# Reading a nanobody interface with a UspA domain, side chain by side chain

Our target is a bacterial UspA domain-containing protein, or possibly one domain of it: MKILVGYDGSKVAEEAVKLAQKHGHAFKAEIYILTSLMQSPTLKKEDIDKAESKLEKLRTAFKIDDIPCETQASVNFQSPGEHLVYYAKDNNIDEIIIGVRRRSKVGKMVFGSTAQYVILEAPCPVLAVK

Our binder is a nanobody, and it starts out like this: QVQLQESGGGLVQPGGSLRLSCSASGSTDGVTIMGWYRQALGKQRELVANIDIRGRTNYIDSVKGRFTISRDNAKNMVYLQMNSLKPEDTAVYFCNAIDQNFRRRSKIEFYWGQGTQVTVSS

Let's walk across the site, numbering each chain sequentially and setting antibody conventions aside. On the target's loops, Q39, P41, F77 and Q78 meet the nanobody's CDR2 and nearby framework, while CDR1 reaches V75 and F77. The nanobody's CDR3 lies against a target strand, from Q72 to V75, and against a helix carrying K45, I48 and E52.

Nothing here comes from the bench: the structures and all effects on binding are computed predictions. Each variant makes one substitution in the best design so far and is compared with that design.

## E to W at position 109

We begin in CDR3, where the binder's E109 only grazes the target's K45. Tryptophan replaces its negative charge with a broad aromatic ring.

The variant ranks lower, so we keep glutamate. W109 finds no lasting partner, and although the binder's R105 now meets the target's R59, the backbone hydrogen bond between the binder's I108 and K45 is gone. The substitution may shift the loop, or remove a helpful attraction to the lysine.

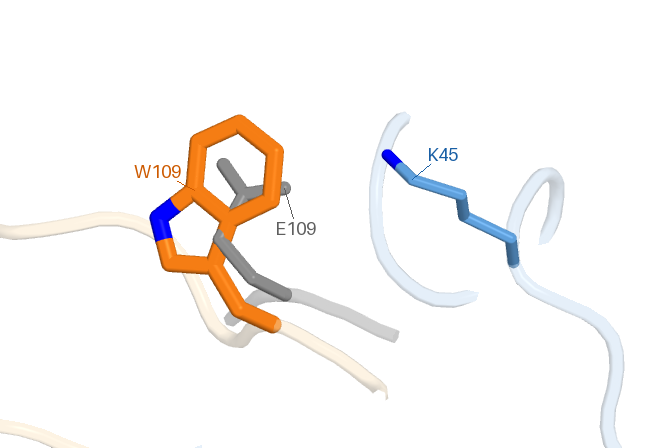
E to W at position 109 beside the target's K45, with the old side chain in gray, the new one in orange and the target in blue. In every panel, a dashed line is a polar contact in that particular model; only those that persist from model to model count as bonds in the text.

## I to F at position 108

Next door, the binder's I108 rests against the target's I48, E52 and A73, and makes backbone hydrogen bonds with K45 and E52. Phenylalanine is also hydrophobic, but larger and flatter.

This one ranks lower, and isoleucine stays. The variant cannot be placed on the target with confidence, so we have no new contacts to read. Perhaps the space between helix and strand is too tight for a rigid ring.

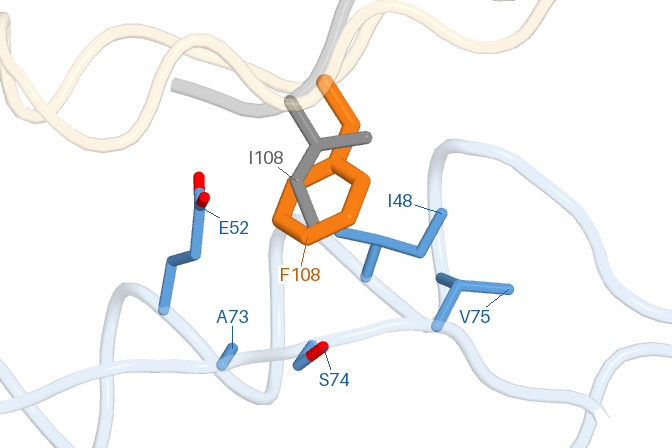
I to F at position 108, with the target's I48, E52, A73, S74 and V75.

## N to L at position 58

Over in CDR2, the binder's N58 touches the target's F77. Leucine is similar in size, with hydrocarbon in place of the polar amide.

With leucine the design ranks higher and becomes the best design so far. L58 keeps F77 and also reaches the target's Q39, S40 and P41. A plausible reading is that a nonpolar side chain settles well between the proline and phenylalanine rings, where an amide would pay a price for shedding water.

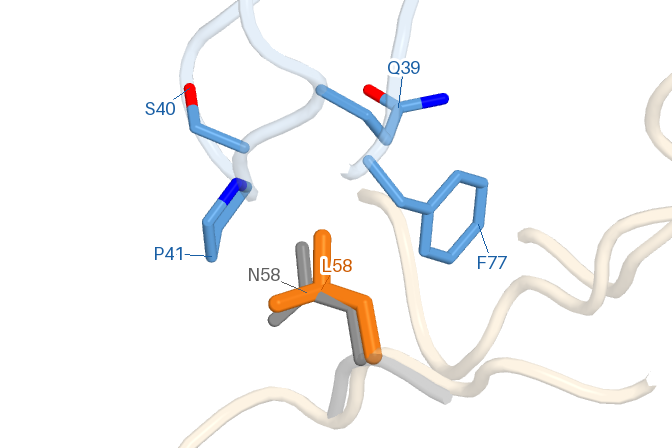
N to L at position 58, among the target's Q39, S40, P41 and F77.

## I to V at position 108

In this new background, the binder's I108 touches the target's S74 as well as I48, E52 and A73. Valine keeps the branched shape and is one carbon smaller.

The two designs rank about level, and we stay with isoleucine. V108 preserves the backbone hydrogen bonds to K45 and E52, though its packing shrinks to I48. That suggests the reach to the strand is dispensable while the hold on the helix remains.

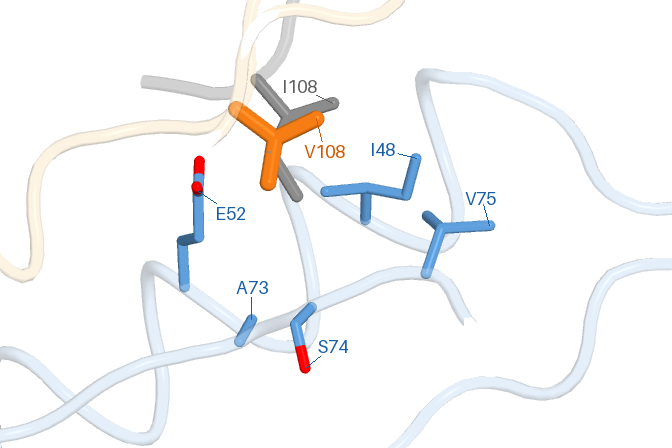
I to V at position 108, facing the target's I48, E52 and A73 through V75.

## I to Y at position 33

Now look at CDR1, where the binder's I33 lies against the target's V75 and F77. Tyrosine brings a ring and a hydroxyl to this hydrophobic patch.

It ranks far lower, and we leave it behind. Y33 keeps those partners and adds the target's N76, but in CDR2, R56 loses the target's F77 and Q78, and L58 loses S40. The extra bulk probably pushes the neighboring loop off its footing, so a local gain in contact can mislead us.

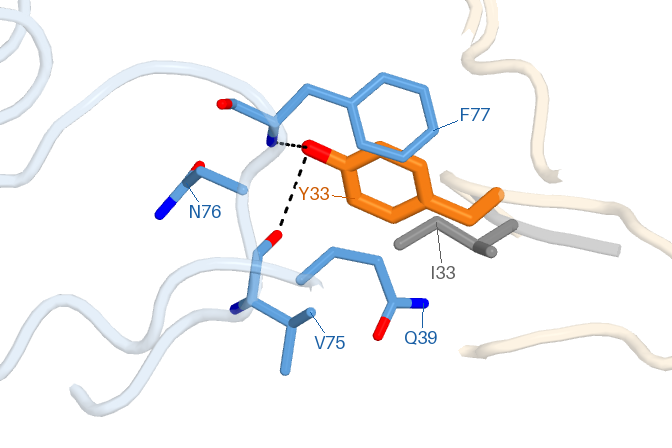
I to Y at position 33, near the target's Q39, V75, N76 and F77.

## I to G at position 108

Recall that the binder's I108 spans the target's helix, at I48 and E52, and its strand, at A73 and S74. Glycine has no side chain and gives the backbone more freedom.

The result ranks far lower and is set aside. No dependable arrangement of the complex emerges. Set beside valine, this suggests that the position needs some hydrophobic bulk, some backbone stiffness, or both.

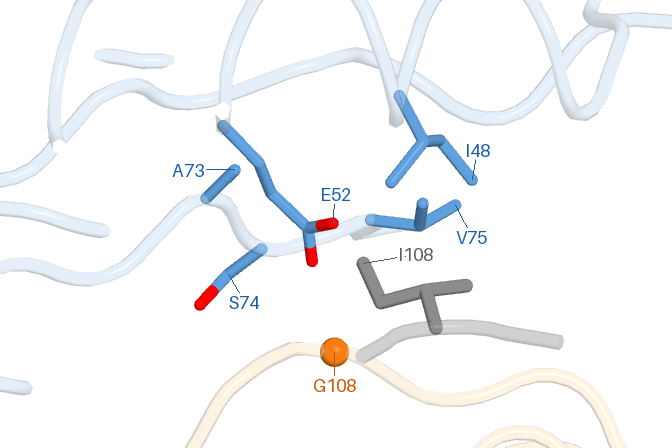
I to G at position 108, shown with the target's I48, E52 and A73 through V75.

## D to Y at position 52

The binder's D52, in CDR2, sits against the target's F77. What happens when that small acid becomes an aromatic residue?

The design ranks far lower, so aspartate remains. Y52 still touches F77 and gains nothing else, while the binder's R56 loses the target's Q78. The ring may crowd this corner, or the aspartate may help to shape CDR2.

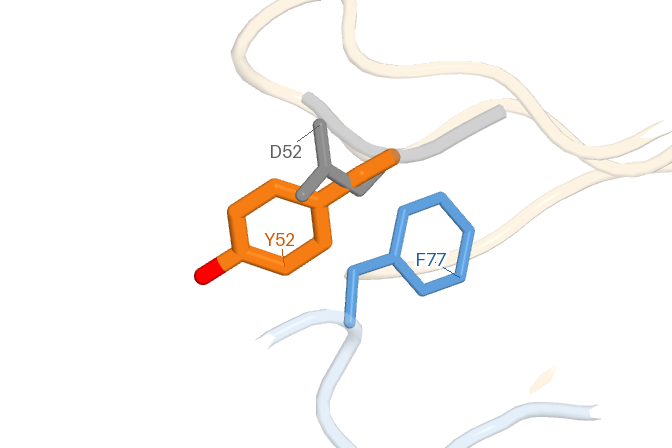
D to Y at position 52, next to the target's F77.

## I to D at position 98

At the base of CDR3, the binder's I98 makes only glancing contact with the target's Q39. Aspartate puts a charged hydrogen-bond acceptor there.

This variant ranks far lower and goes no further. Its position on the target is uncertain, and so faint an original contact does not explain the drop. One possibility is that I98 supports the nanobody's own loop, in surroundings that tolerate a charge poorly.

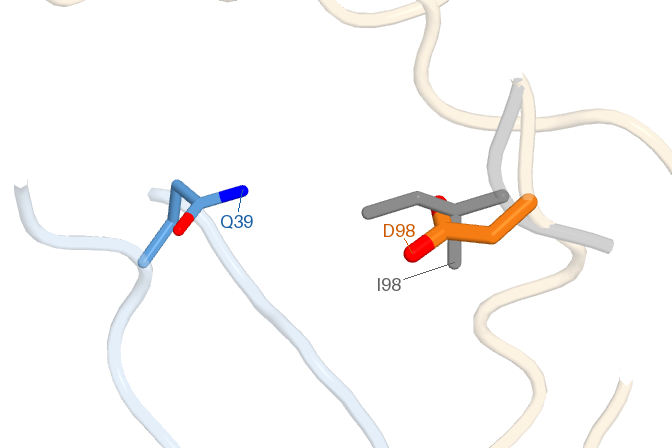
I to D at position 98 near the target's Q39, with the variant overlaid on the earlier design's pose.

## R to K at position 56

Back in CDR2, the binder's R56 leans on the target's F77 and Q78. Lysine is also long and positive, with an amine in place of the flat guanidinium group.

The ranking is essentially unchanged, and the substitution is not kept. K56 holds on to F77 and lets go of Q78, which suggests that the Q78 contact contributes little by itself.

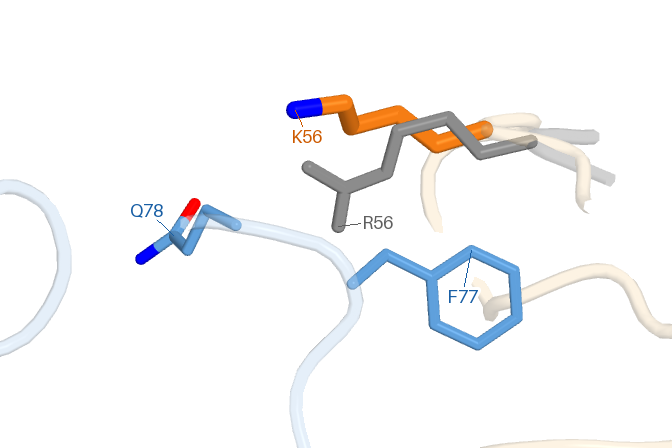
R to K at position 56, alongside the target's F77 and Q78.

## F to E at position 102

The binder's F102, in CDR3, covers Q72 and S74 on the target's strand. Glutamate exchanges its ring for a flexible, negatively charged side chain.

We get about the same rank, so phenylalanine stays. E102 still lies against Q72 and now forms a hydrogen bond with S74. These target residues are polar, and the new bond may make up for the surface that the ring covers.

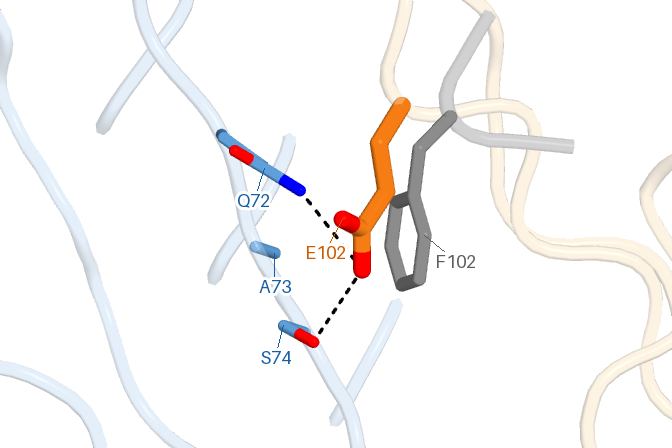
F to E at position 102, over the target's Q72, A73 and S74.

## R to N at position 56

Consider the binder's R56 again, in contact with the target's F77 and Q78. Asparagine is polar too, but shorter and uncharged.

This variant ranks higher, and we carry N56 forward along with L58. The asparagine touches only F77, just as lysine does, so contacts alone don't account for the gain. Arginine and lysine share length and positive charge, and the benefit may come from shedding either.

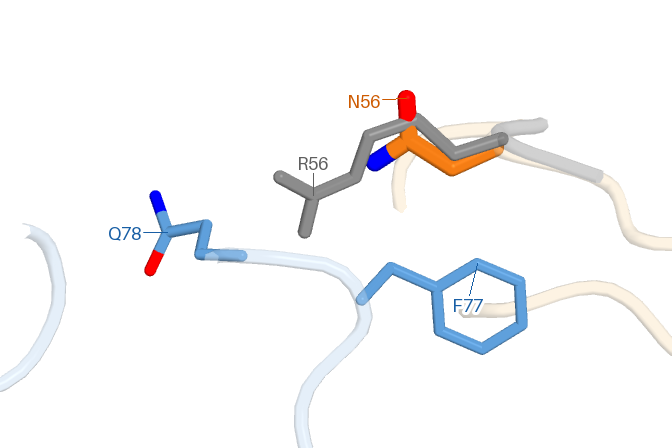
R to N at position 56, alongside the target's F77 and Q78.

## R to Q at position 104

The binder's R104 belongs to CDR3 but has no consistent contact with the target. Glutamine removes its charge and keeps it polar.

The rank hardly moves, and we retain arginine. Q104 finds no regular partner either, so this side chain probably faces solvent.

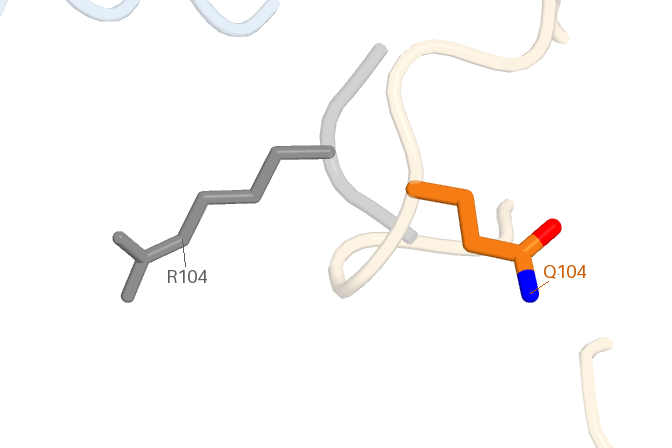
R to Q at position 104, with the earlier binder overlaid on the new pose and no target residue near enough to draw.

## L to Y at position 58

The binder's L58 nestles among the target's Q39, S40, P41 and F77. Tyrosine offers an aromatic face, a common partner for both proline and phenylalanine.

Here it ranks far lower, and leucine keeps its place. Y58 does meet P41 and F77, but loses Q39 and S40. The ring is likely too long and rigid to fit between the target's loops as leucine does.

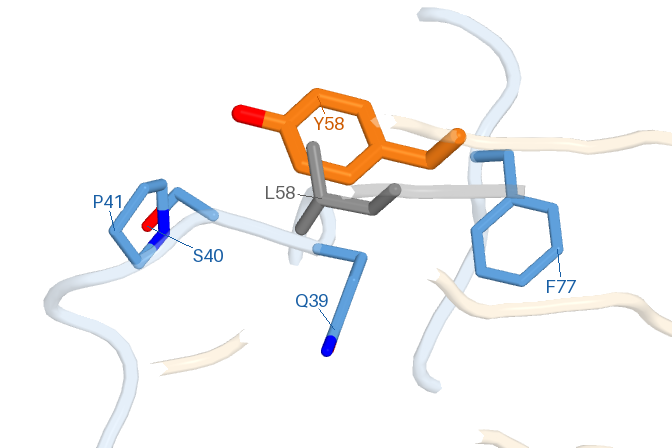
L to Y at position 58, among the target's Q39, S40, P41 and F77.

## I to Y at position 108

We return to the binder's I108, seated against the target's I48, E52, A73 and S74. Tyrosine supplies a ring whose hydroxyl could form a hydrogen bond.

The variant ranks far lower than the best design so far, which stands. As with phenylalanine, the prediction settles on no trustworthy placement. Both results point toward a space too small for a ring, and burying a hydroxyl may add to the cost.

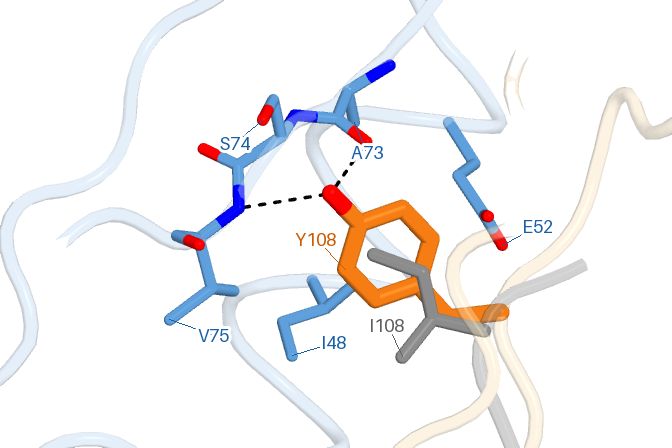
I to Y at position 108, with the target's I48, E52 and A73 through V75.

## F to L at position 110

Further along CDR3, the binder's F110 lies across K45 and I48 on the target's helix. Leucine keeps the hydrophobic character in a smaller side chain.

Leucine ranks lower, so the ring stays. L110 touches K45 but no longer reaches I48, and the binder's L58 loses the target's P41. It seems that this position needs phenylalanine's reach, perhaps to seat the whole nanobody.

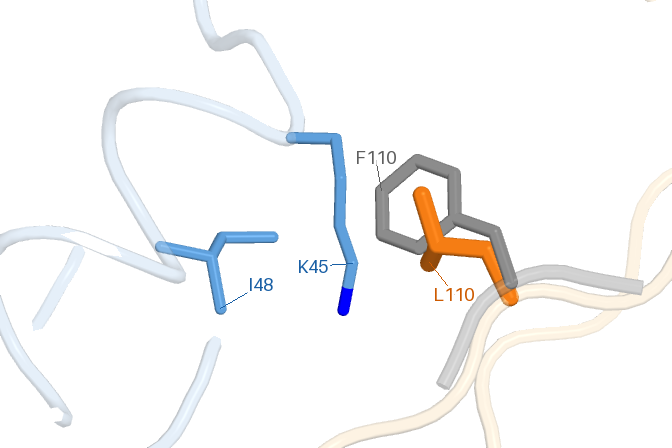
F to L at position 110, against the target's K45 and I48.

## S to G at position 106

The binder's S106, also in CDR3, just brushes the target's E52. Glycine takes away its small side chain and loosens the backbone.

Neither design clearly outranks the other, and serine is retained. G106 has the same faint contact with E52, so the hydroxyl appears to do little at this interface.

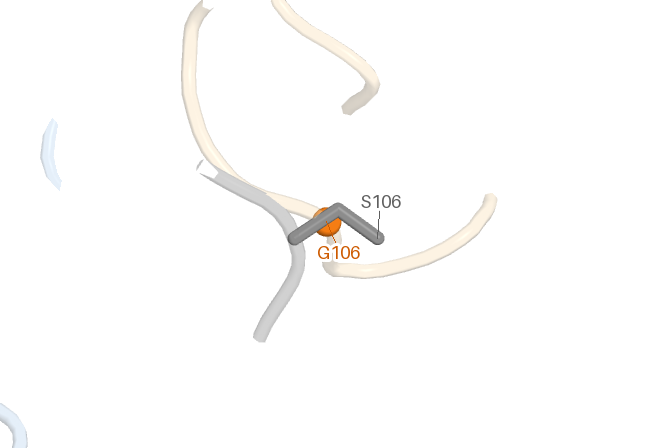
S to G at position 106, with no target residue near enough to draw.

## N to S at position 50

In CDR2, the binder's N50 touches the target's Q39 and F77. Serine is shorter and carries a hydroxyl in place of the amide.

The substitution ranks higher, giving us a new best design so far. S50 forms a hydrogen bond with Q39 and gives up F77, while the binder's L58 loses the target's P41. A well-placed polar bond, perhaps with less crowding near F77, seems to outweigh those losses.

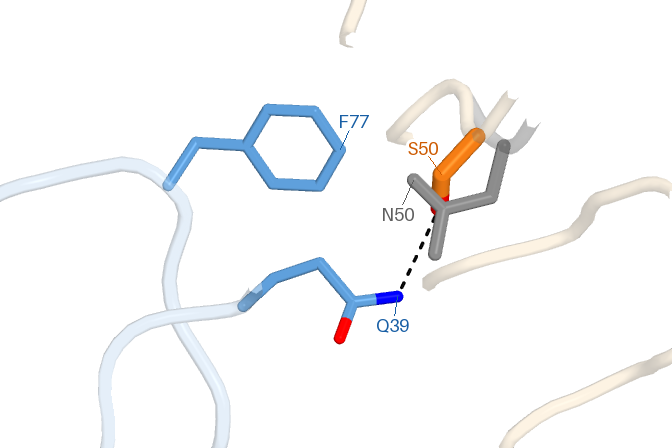
N to S at position 50, with the target's Q39 and F77.

## N to S at position 50, R to N at position 56 and N to L at position 58

The best design overall carries these three substitutions: QVQLQESGGGLVQPGGSLRLSCSASGSTDGVTIMGWYRQALGKQRELVASIDIRGNTLYIDSVKGRFTISRDNAKNMVYLQMNSLKPEDTAVYFCNAIDQNFRRRSKIEFYWGQGTQVTVSS

It ranks far higher than the starting design, and its interface is predicted with confidence. All three changes lie in CDR2, where S50 bonds to the target's Q39, N56 meets F77, and L58 keeps S40 as its steady partner. CDR3 still holds the helix and strand, although its R105 sits near the target's R59, a possible repulsion that no substitution at position 105 tests.

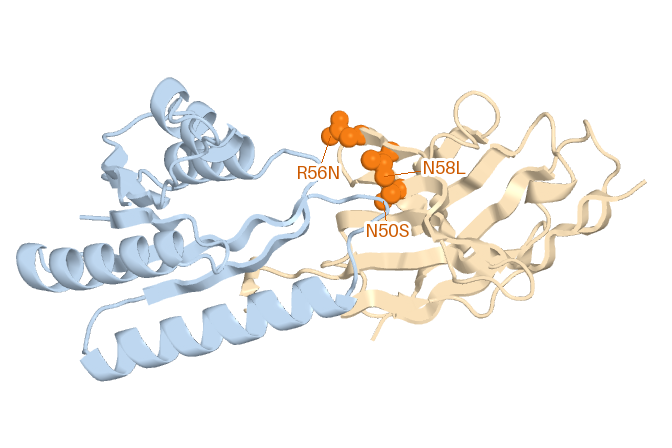
The whole final complex, with the target in pale blue, the binder in pale orange and the substituted side chains as orange spheres.

## What this target wants from a binder

So what do we take away? At the target's helix, the predictions favor a branched aliphatic residue at binder position 108, isoleucine or valine, with backbone hydrogen bonds to K45 and E52. They also prefer phenylalanine to leucine at 110, where the ring reaches I48. Along the strand, the binder's Q100 hydrogen-bonds to the backbone of V75, though it is never varied, and position 102 accepts phenylalanine or glutamate.

Around the target's Q39, S40 and F77, the predictions favor modestly sized binder side chains: isoleucine at 33, a small hydrogen-bonding residue at 50, aspartate at 52, a short neutral amide at 56 and leucine at 58. The framework's L47 and I60, also unvaried, cover the target's P41. Binder positions 104 and 106 tolerate the changes tried.

For better predicted binding, avoid tyrosine at 33, 52 and 58, aromatic rings or glycine at 108, aspartate at 98 and tryptophan at 109. Those last two remind us that a residue can matter even when it scarcely meets the target.